The starting design is a 74-residue helical minibinder for which no confident pose is found on its target, an Asp/Glu racemase from Burkholderiales. All structures and effects on binding described here come from prediction, and none from experiment.

Target sequence: MKLQRPIGIFDAGIGSYAIVERVRAAFPAQDVVYFADRASFPYGAKSPQQLLEVVQRATAFLRDRGCVAVVLASNAPSVVVLEPLRAAAGVPVIGIFPPVAEAVRRSASGKVAVLGVRSMVDSAAMQAYAAAHRGAGEVLLVNASALVALVENFDFVHRPQATQATVDDFIAGLRAAHPLVDVMTMSSTHLPWLQPFFEAAAPDVQFLDPADSVLAELAPHTSAGAGLTQCLATASAELSLEDFNTALRALGTPLQAELVAVA

Starting binder sequence: SRSRRSSASRREFRAIIAYIALQAARRAARAGGTAATRRRLRNRKEFLVEELEEEGDDDDEDFKFLLEMLKKML

A model of the two together, with the target as the first chain:
């Protein structure tokens, strides 16, 4: 496949496909390389040093394939390693961050929540990030790993009423403990898939998608091509190429990943 | 788990995608958009609902649930 000035988008998980679809919708003529680094899954289990090494290799792989910009399509790795990654990347790198400053600006109460995976919300890096961007607002860091699992397991598609009940219980518990929170960030690439369920559970709360900021930052790097998407994946004994392609089909896309190795 | 279940899941997924796409379009409109923009979004929603209903099986409770969520937005 011959791509024209492609943008690379990568993560280890399937949830990042949401970013690929957002980019394709916003820039339909842009050529894209979607890289699923399944061999390194999960990113959240790695030390910051291990994570940096893995994402540096993925970034170099995409750069060497001609990508003119690379999106690190994962909130936790972006919070932890984006700055050192950019320093050595040799190509523009765009991360995904919880939109803390935007959440505080939209909040009437000044009290907001960041919904994310446990490894992110418990990290010193996320606490520092939130403190740096909250201004006078208050930011609650909330472990939403159980909700991320609803997407990873496709329960949101297969059991939507049970999914709604789980989301209702999660939101009700959060609001009972923190009644003034009126803006929440969906700060894992899995969580925007639950947006219908979140909004049904709490129609008076604003739910922010970090992908909006990614598209804005990416726009200056875009160019018209053929609108092609090349999908590439690594694999492991536990996470086969066919398992990933099955997940893509369940998401309703005709994309099929080719197996690659990253040195 | 079975081929029929896979087919039903496809419709549920399409309803969720339609919801997310309409919300993304709503957010892209500055300050909630103009009256004309809001009308276009409602028309797009109604078109997507009609398309999904034409494909629907009346016995699919999961699909009906998701379709109602889509109908209630905007």
């Amino acid at each position: 496949m011959k791509l024209q000035r492609p943008i690379g988008i990568f993560d280890a998980g399937i949830g990042s496909y949401a970013i690929v679809e957002r980019v394709r919708a916003a820039f339909p003529a842009q050529d894209v390389v979607y890289f699923a680094d399944r061999a390194s899954f999960p990113y959240g289990a790695k030390s910051p040093q291990q994570l940096l090494e893995v994402v540096q290799r993925a970034t170099a792989f995409l750069r060497d394939r001609g990508c003119v910009a690379v999106v690190l399509a994962s909130n936790a790795p972006s919070v932890v390693v984006l700055e050192p990654l950019r320093a050595a990347a040799g190509v523009p790198v765009i991360g995904i961050f919880p939109p803390v400053a935007e959440a505080v600006r939209r909040s009437a109460s000044g009290k907001v929540a960041v919904l994310g995976v446990r490894s992110m919300v418990d990290s010193a890096a996320m606490q520092a990030y939130a403190a740096a961007h909250r201004g006078a607002g208050e930011v609650l860091l909330v472990n939403a790993s159980a909700l991320v699992a609803l997407v990873e397991n496709f329960d949101f598609v297969h059991r939507p009423q049970a999914t709604q009940a789980t989301v209702d219980d999660f939101i009700a518990g959060l609001r009972a403990a923190h009644p003034l929170v009126d803006v929440m960030t969906m700060s894992s690439t899995h969580l925007p898939w639950l947006q219908p369920f979140f909004e049904a559970a709490a129609p008076d709360v604003q739910f922010l998608d970090p992908a909006d900021s990614v598209l804005a930052e990416l726009a200056p790097h875009t160019s018209a091509g053929a609108g092609l998407t090349q999908c590439l994946a690594t694999a492991s004994a536990e996470l086969s190429l066919e398992d990933f392609n099955t997940a893509l089909r369940a998401l309703g896309t005709p994309l099929q990943a080719e197996l690659v190795a990253v040195a | 788990s079975r081929s029929r279940r896979s087919s039903a899941s496809r419709r549920e997924f399409r309803a969720i995608i339609a919801y997310i796409a309409l919300q993304a379009a709503r957010r892209a409109a500055r300050a909630g958009g103009t009256a004309a923009t809001r009308r276009r979004l409602r028309n797009r929603k109604e078109f997507l609902v009609e398309e999904l209903e034409e494909e629907g099986d009346d016995d699919d409770e999961d699909f009906k649930f998701l379709l109602e969520m889509l109908k209630k937005m905007l």

Each mutant is compared with the parent, the best design up to that point. Edited residues always belong to the binder.

The first mutant has arginine in place of Ala24, in helix 1, and threonine in place of Phe65, in helix 3, and the pair is predicted to be damaging. Neither parent nor mutant settles convincingly on the target, so no contacts explain the difference.

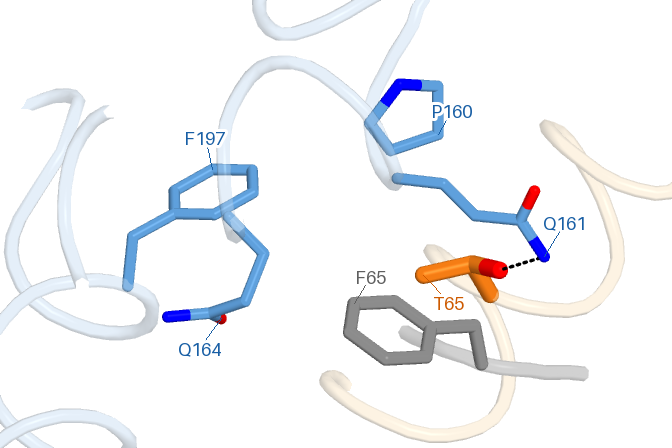
Threonine in place of Phe65 near target Pro160, Gln161, Gln164 and Phe197, with the old side chain gray, the new one orange and target residues blue. Only one of the repeated predictions is pictured each time, with dashes for its possible hydrogen bonds; the text counts only contacts that most of the models share.

Glycine in place of Ser9, with lysine in place of Ile17, is predicted to be highly beneficial. A confident pose emerges. Lys17, in helix 1, forms a salt bridge with target Glu21 and lies against target Trp193, while Gly9, in a loop, grazes target Val157 and His158. Lysine plausibly suits this spot because its hydrocarbon stem can cover the ring while its charged tip reaches the acid, although glycine may also contribute. This mutant becomes the parent.

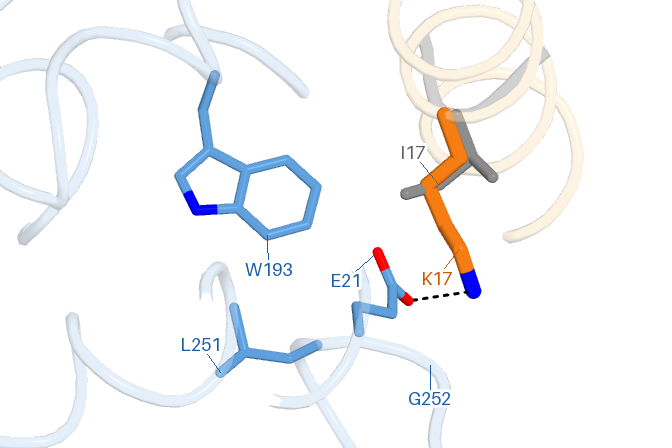
Lysine in place of Ile17, with target Glu21, Trp193, Leu251 and Gly252.

Phenylalanine in place of Leu66 and tyrosine in place of Met69 are together predicted to be severely deleterious. In the parent, Leu66 rests on target Pro160 and Phe197, and Met69 on target Pro196 and Phe197. The mutant has no reliable pose, perhaps because this nonpolar patch accommodates flexible chains better than rigid rings.

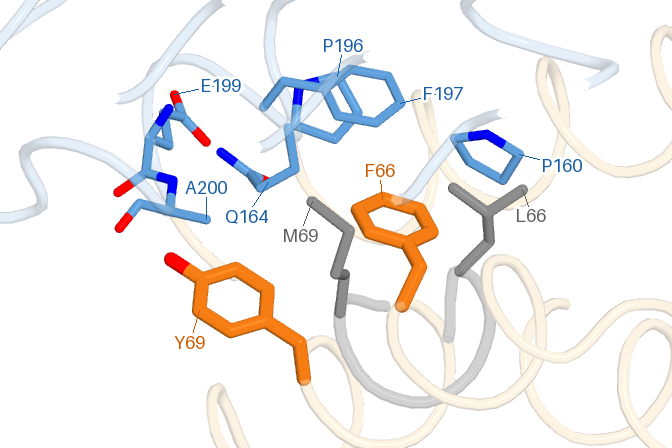
Tyrosine in place of Met69 and phenylalanine in place of Leu66, overlaid on the parent's pose near target Pro160, Pro196 and Phe197.

With threonine in place of Arg2 and glutamate in place of Phe65, the predicted effect is very damaging. The pose again becomes uncertain. Arg2 only brushes target Asn153, whereas Phe65 covers target Pro160, Gln161 and Gln164, so exchanging that broad ring for a charge is the likelier cause.

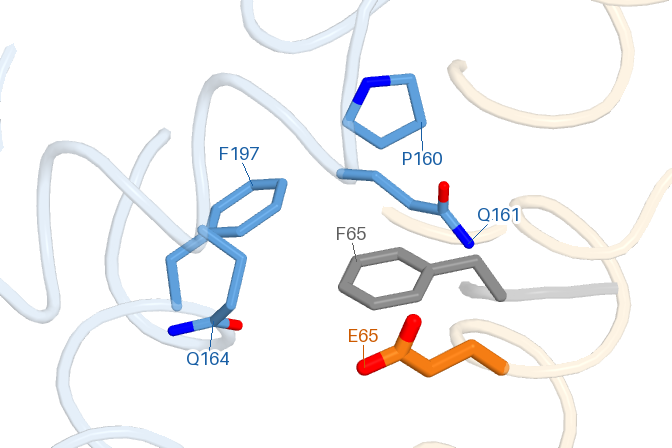
Glutamate in place of Phe65, with target Pro160, Gln161, Gln164 and Phe197.

A mutant carrying lysine in place of Arg2 and glutamine in place of Lys17 is predicted to be deleterious. Lys2 makes no lasting contact. Gln17 still leans on target Trp193 but, being uncharged, cannot keep the salt bridge to target Glu21. New packing by binder Ile16 on target Trp193 and binder Tyr19 on target Gln195 apparently fails to compensate.

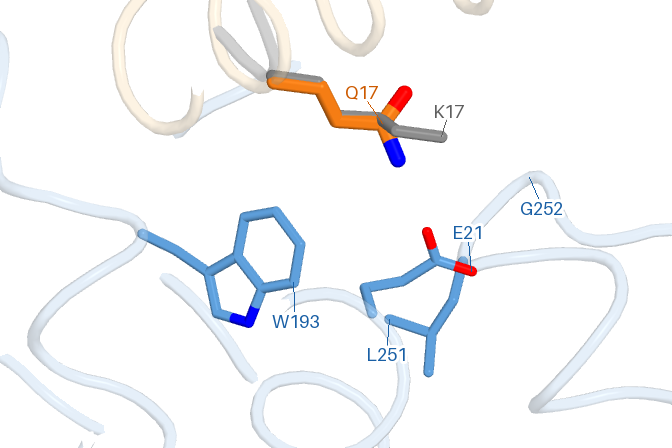
Glutamine in place of Lys17, with target Glu21, Trp193, Leu251 and Gly252.

Alanine in place of Phe13, combined with tyrosine in place of Lys17, is predicted to be strongly damaging. Phe13, in helix 1, fills a largely hydrophobic site made of target Phe156, Val157, Trp193, Leu251 and Gly252, of which alanine reaches only Leu251. Tyrosine lies against target Glu21 and Trp193 without pairing charges. Either loss could account for the result.

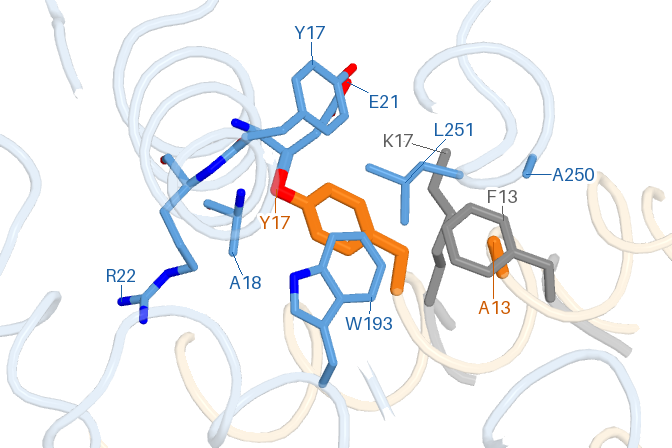
Tyrosine in place of Lys17 and alanine in place of Phe13, near target Glu21, Trp193 and Leu251.

In the loop before helix 1, arginine in place of Ala8 and alanine in place of Gly9 are predicted to be deleterious. Position 8 has no persistent contact either way, and Ala9 skims target Val157 and His158 as glycine does. Binder Lys17 even gains a hydrogen bond to the backbone of target Leu251, so the contacts leave the decline unexplained.

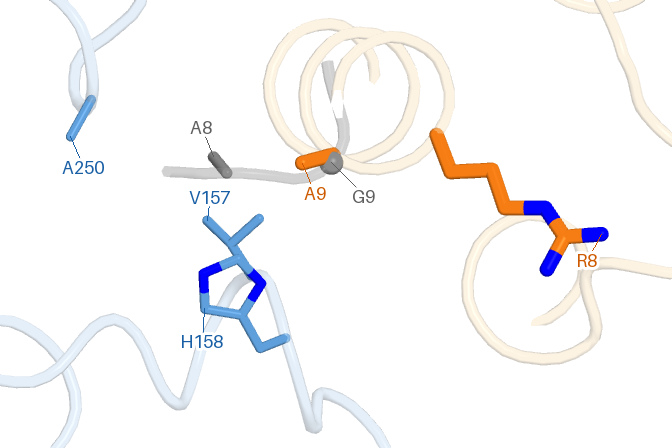
Alanine in place of Gly9 and arginine in place of Ala8, with target Val157, His158 and Ala250.

Tyrosine in place of Gln23 and tryptophan in place of Phe65 make a pair predicted to be highly damaging. Tyr23 preserves glutamine's packing on target Gln195 and hydrogen bond to target Glu199, and Trp65 extends its reach to target Phe197. However, binder Met69 loses that same Phe197, binder Tyr19 loses its hydrogen bond to Glu199, and binder Arg27 leaves target Asp212 and approaches the like-charged target Arg106. The larger rings seem to displace their neighbours.

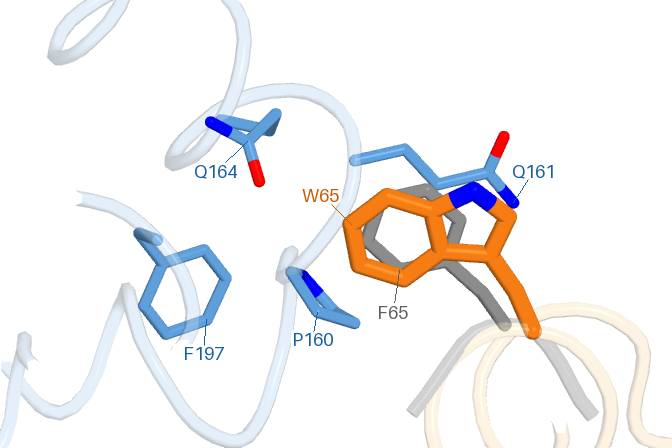
Tryptophan in place of Phe65, with target Pro160, Gln161, Gln164 and Phe197.

Glutamate in place of Ser1, together with tyrosine in place of Phe65, is predicted to be neutral. Position 1 remains without a steady partner. Tyr65 gives up target Pro160 but stays against target Gln161 and Gln164 and hydrogen-bonds to the latter, apparently an even trade for a ring of similar size. The parent is retained.

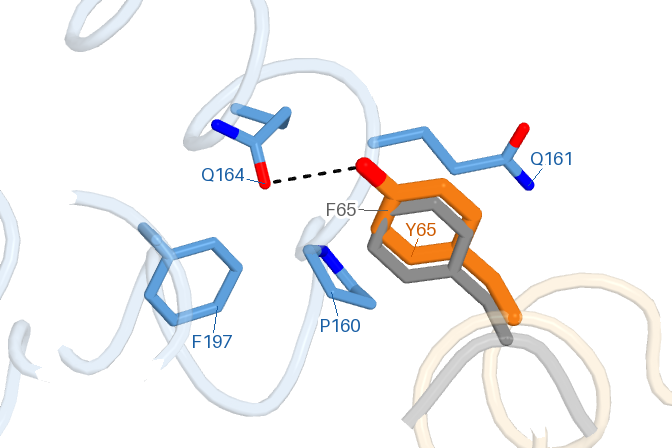
Tyrosine in place of Phe65, with target Pro160, Gln161, Gln164 and Phe197.

For asparagine in place of Lys17 with threonine in place of Phe65, the prediction is severely deleterious. No dependable pose survives. Asparagine is short and lacks a charge for target Glu21, and threonine offers little surface to target Pro160, Gln161 and Gln164, so both helices probably lose support.

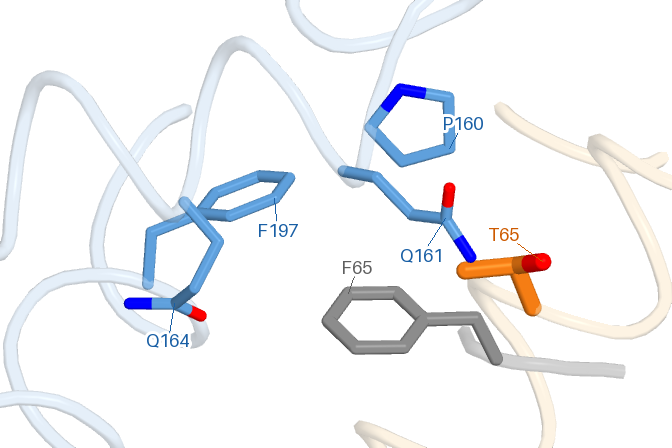
Threonine in place of Phe65, shown with target Pro160, Gln161, Gln164 and Phe197.

Isoleucine in place of Phe13 and glutamate in place of Asp62 are jointly predicted to be advantageous. Ile13 keeps target Phe156, Val157, Trp193 and Leu251 but releases Gly252, and binder Lys17 now hydrogen-bonds to the backbone of both Leu251 and Gly252, possibly using the vacated room. In helix 3, Glu62 retains aspartate's packing on target Pro160 and hydrogen bond to target Gln161. Its longer chain also lies along target Arg159 and Gln161 and bonds to the Gln161 backbone. Their separate contributions are unknown, and both edits pass into the new parent.

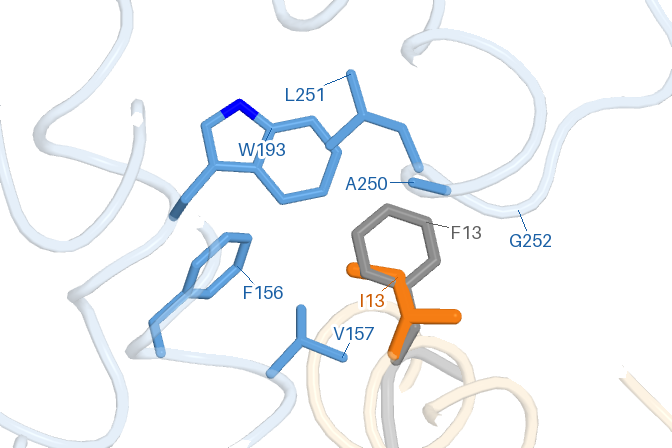
Isoleucine in place of Phe13, with target Phe156, Val157, Trp193, Leu251 and Gly252.

Valine in place of Ile13, alongside threonine in place of Glu61, is predicted to be very damaging. Thr61 hydrogen-bonds to target Gln161, which glutamate scarcely reaches, but Val13 has no stable contact. The binder shifts, separating its Lys17 from target Glu21 and its Ile16 from target Phe197. Valine, though only one carbon smaller, may be too short to anchor the helix.

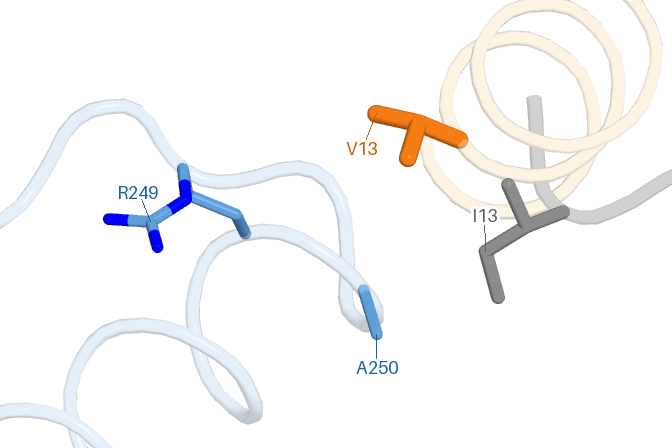
Valine in place of Ile13, with the parent overlaid on the mutant's pose near target Arg249 and Ala250.

Glutamine in place of Lys17, now with histidine in place of Glu62, is predicted to be strongly deleterious. Gln17 keeps target Trp193 but loses the salt bridge and backbone hydrogen bonds. His62 rests on target Pro160 and Phe197, abandoning Arg159 and Gln161. The binder moves, and its Arg27 loses a salt bridge with target Asp209. These polar links presumably hold the helices in register.

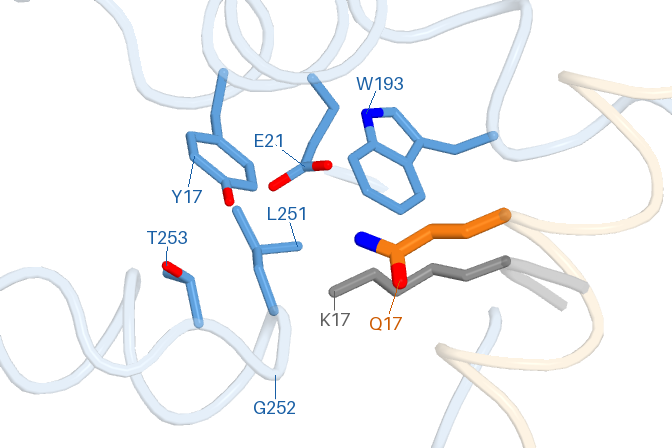
Glutamine in place of Lys17, near target Glu21, Trp193, Leu251 and Gly252.

The combination of glutamine in place of Ile20 and glutamate in place of Asp57 is predicted to be highly damaging. Loop position 57 has no regular partner in either form. Gln20 still meets target Trp193, but binder Ile16 parts from target Phe197 and binder Gln23 stops packing on target Glu199. A polar amide is probably a poorer cover for the tryptophan ring than isoleucine.

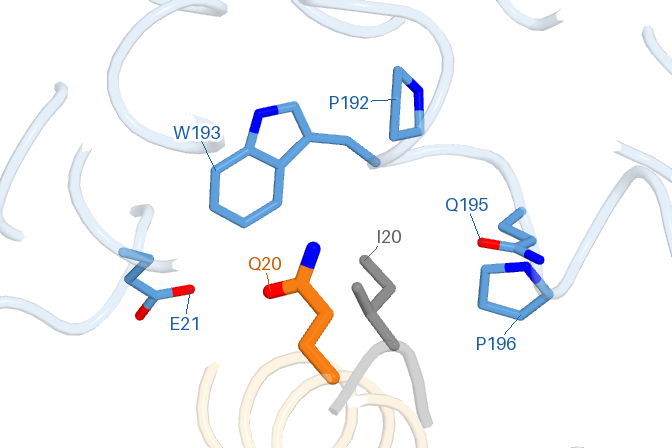
Glutamine in place of Ile20, with target Glu21, Pro192, Trp193, Gln195 and Pro196.

Histidine in place of Lys17 and phenylalanine in place of Leu66 are predicted to be markedly deleterious. His17, shorter and mostly uncharged, merely touches target Glu21, forfeiting the salt bridge, Trp193 and the backbone bonds. Phe66 adds target Val157 to leucine's partners, Pro160 and Phe197, while binder Glu62 loses target Arg159 and the Gln161 backbone. The extra bulk does not appear to replace the lost polar interactions.

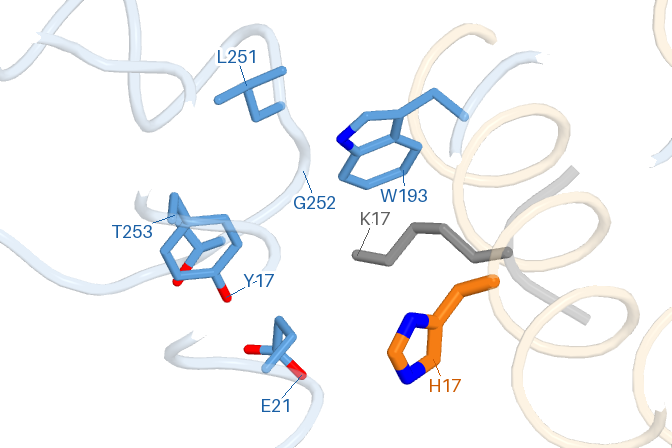
Histidine in place of Lys17, near target Glu21, Trp193, Leu251 and Gly252.

With glutamate in place of Ile20 and tyrosine in place of Phe65, the outcome is predicted to be severely damaging. The mutant cannot be placed with confidence. Since Tyr65 is tolerated in an earlier parent, suspicion falls on Glu20, which would put a negative charge against target Trp193 where isoleucine offers a nonpolar surface.

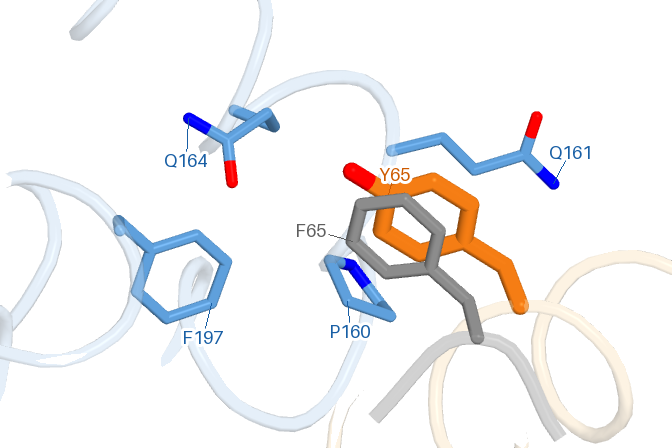
Tyrosine in place of Phe65, shown with target Pro160, Gln161, Gln164 and Phe197.

The best design overall therefore carries Gly9, Ile13, Lys17 and Glu62. It has a confident modelled interface and is predicted to be far better than the start.

Final binder sequence: SRSRRSSAGRREIRAIKAYIALQAARRAARAGGTAATRRRLRNRKEFLVEELEEEGDDDDEEFKFLLEMLKKML

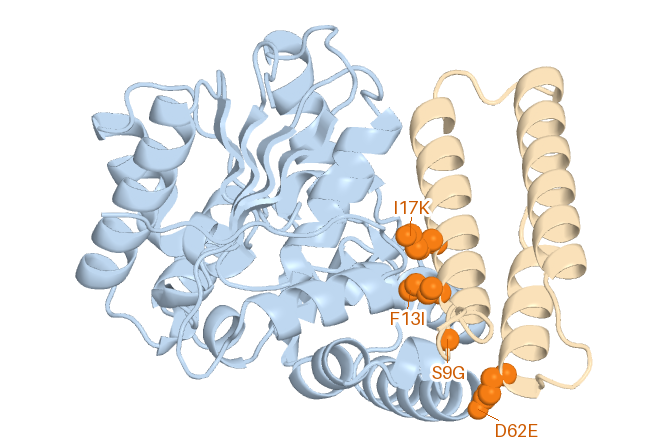
The final complex, with the target pale blue, the binder pale orange and side chains that differ from the start as orange spheres.

The predictions favor a binder that covers the target's hydrophobic surface with helices 1 and 3 and secures it with polar contacts. In helix 1, position 13 calls for a substantial nonpolar side chain, such as isoleucine, against target Phe156, Val157, Trp193 and Leu251, supported by binder Ile16 and Ile20. Position 17 favors lysine, which spans target Trp193 and reaches Glu21 and the Leu251 and Gly252 backbone. Farther along, binder Tyr19 and Gln23 hydrogen-bond to target Glu199, and binder Arg27 pairs with target Asp209 and Asp212, although it and binder Arg30 lie near target arginines. In helix 3, the preference is for glutamate at 62 beside target Gln161, phenylalanine or tyrosine at 65, and leucine at 66 and methionine at 69 over target Phe197.

Although every edit is tested as one of a pair, the predictions argue against replacing Lys17, shrinking position 13 below isoleucine, making position 20 polar, putting small, acidic or oversized residues at 65, and crowding positions 23, 66 and 69 with aromatic rings.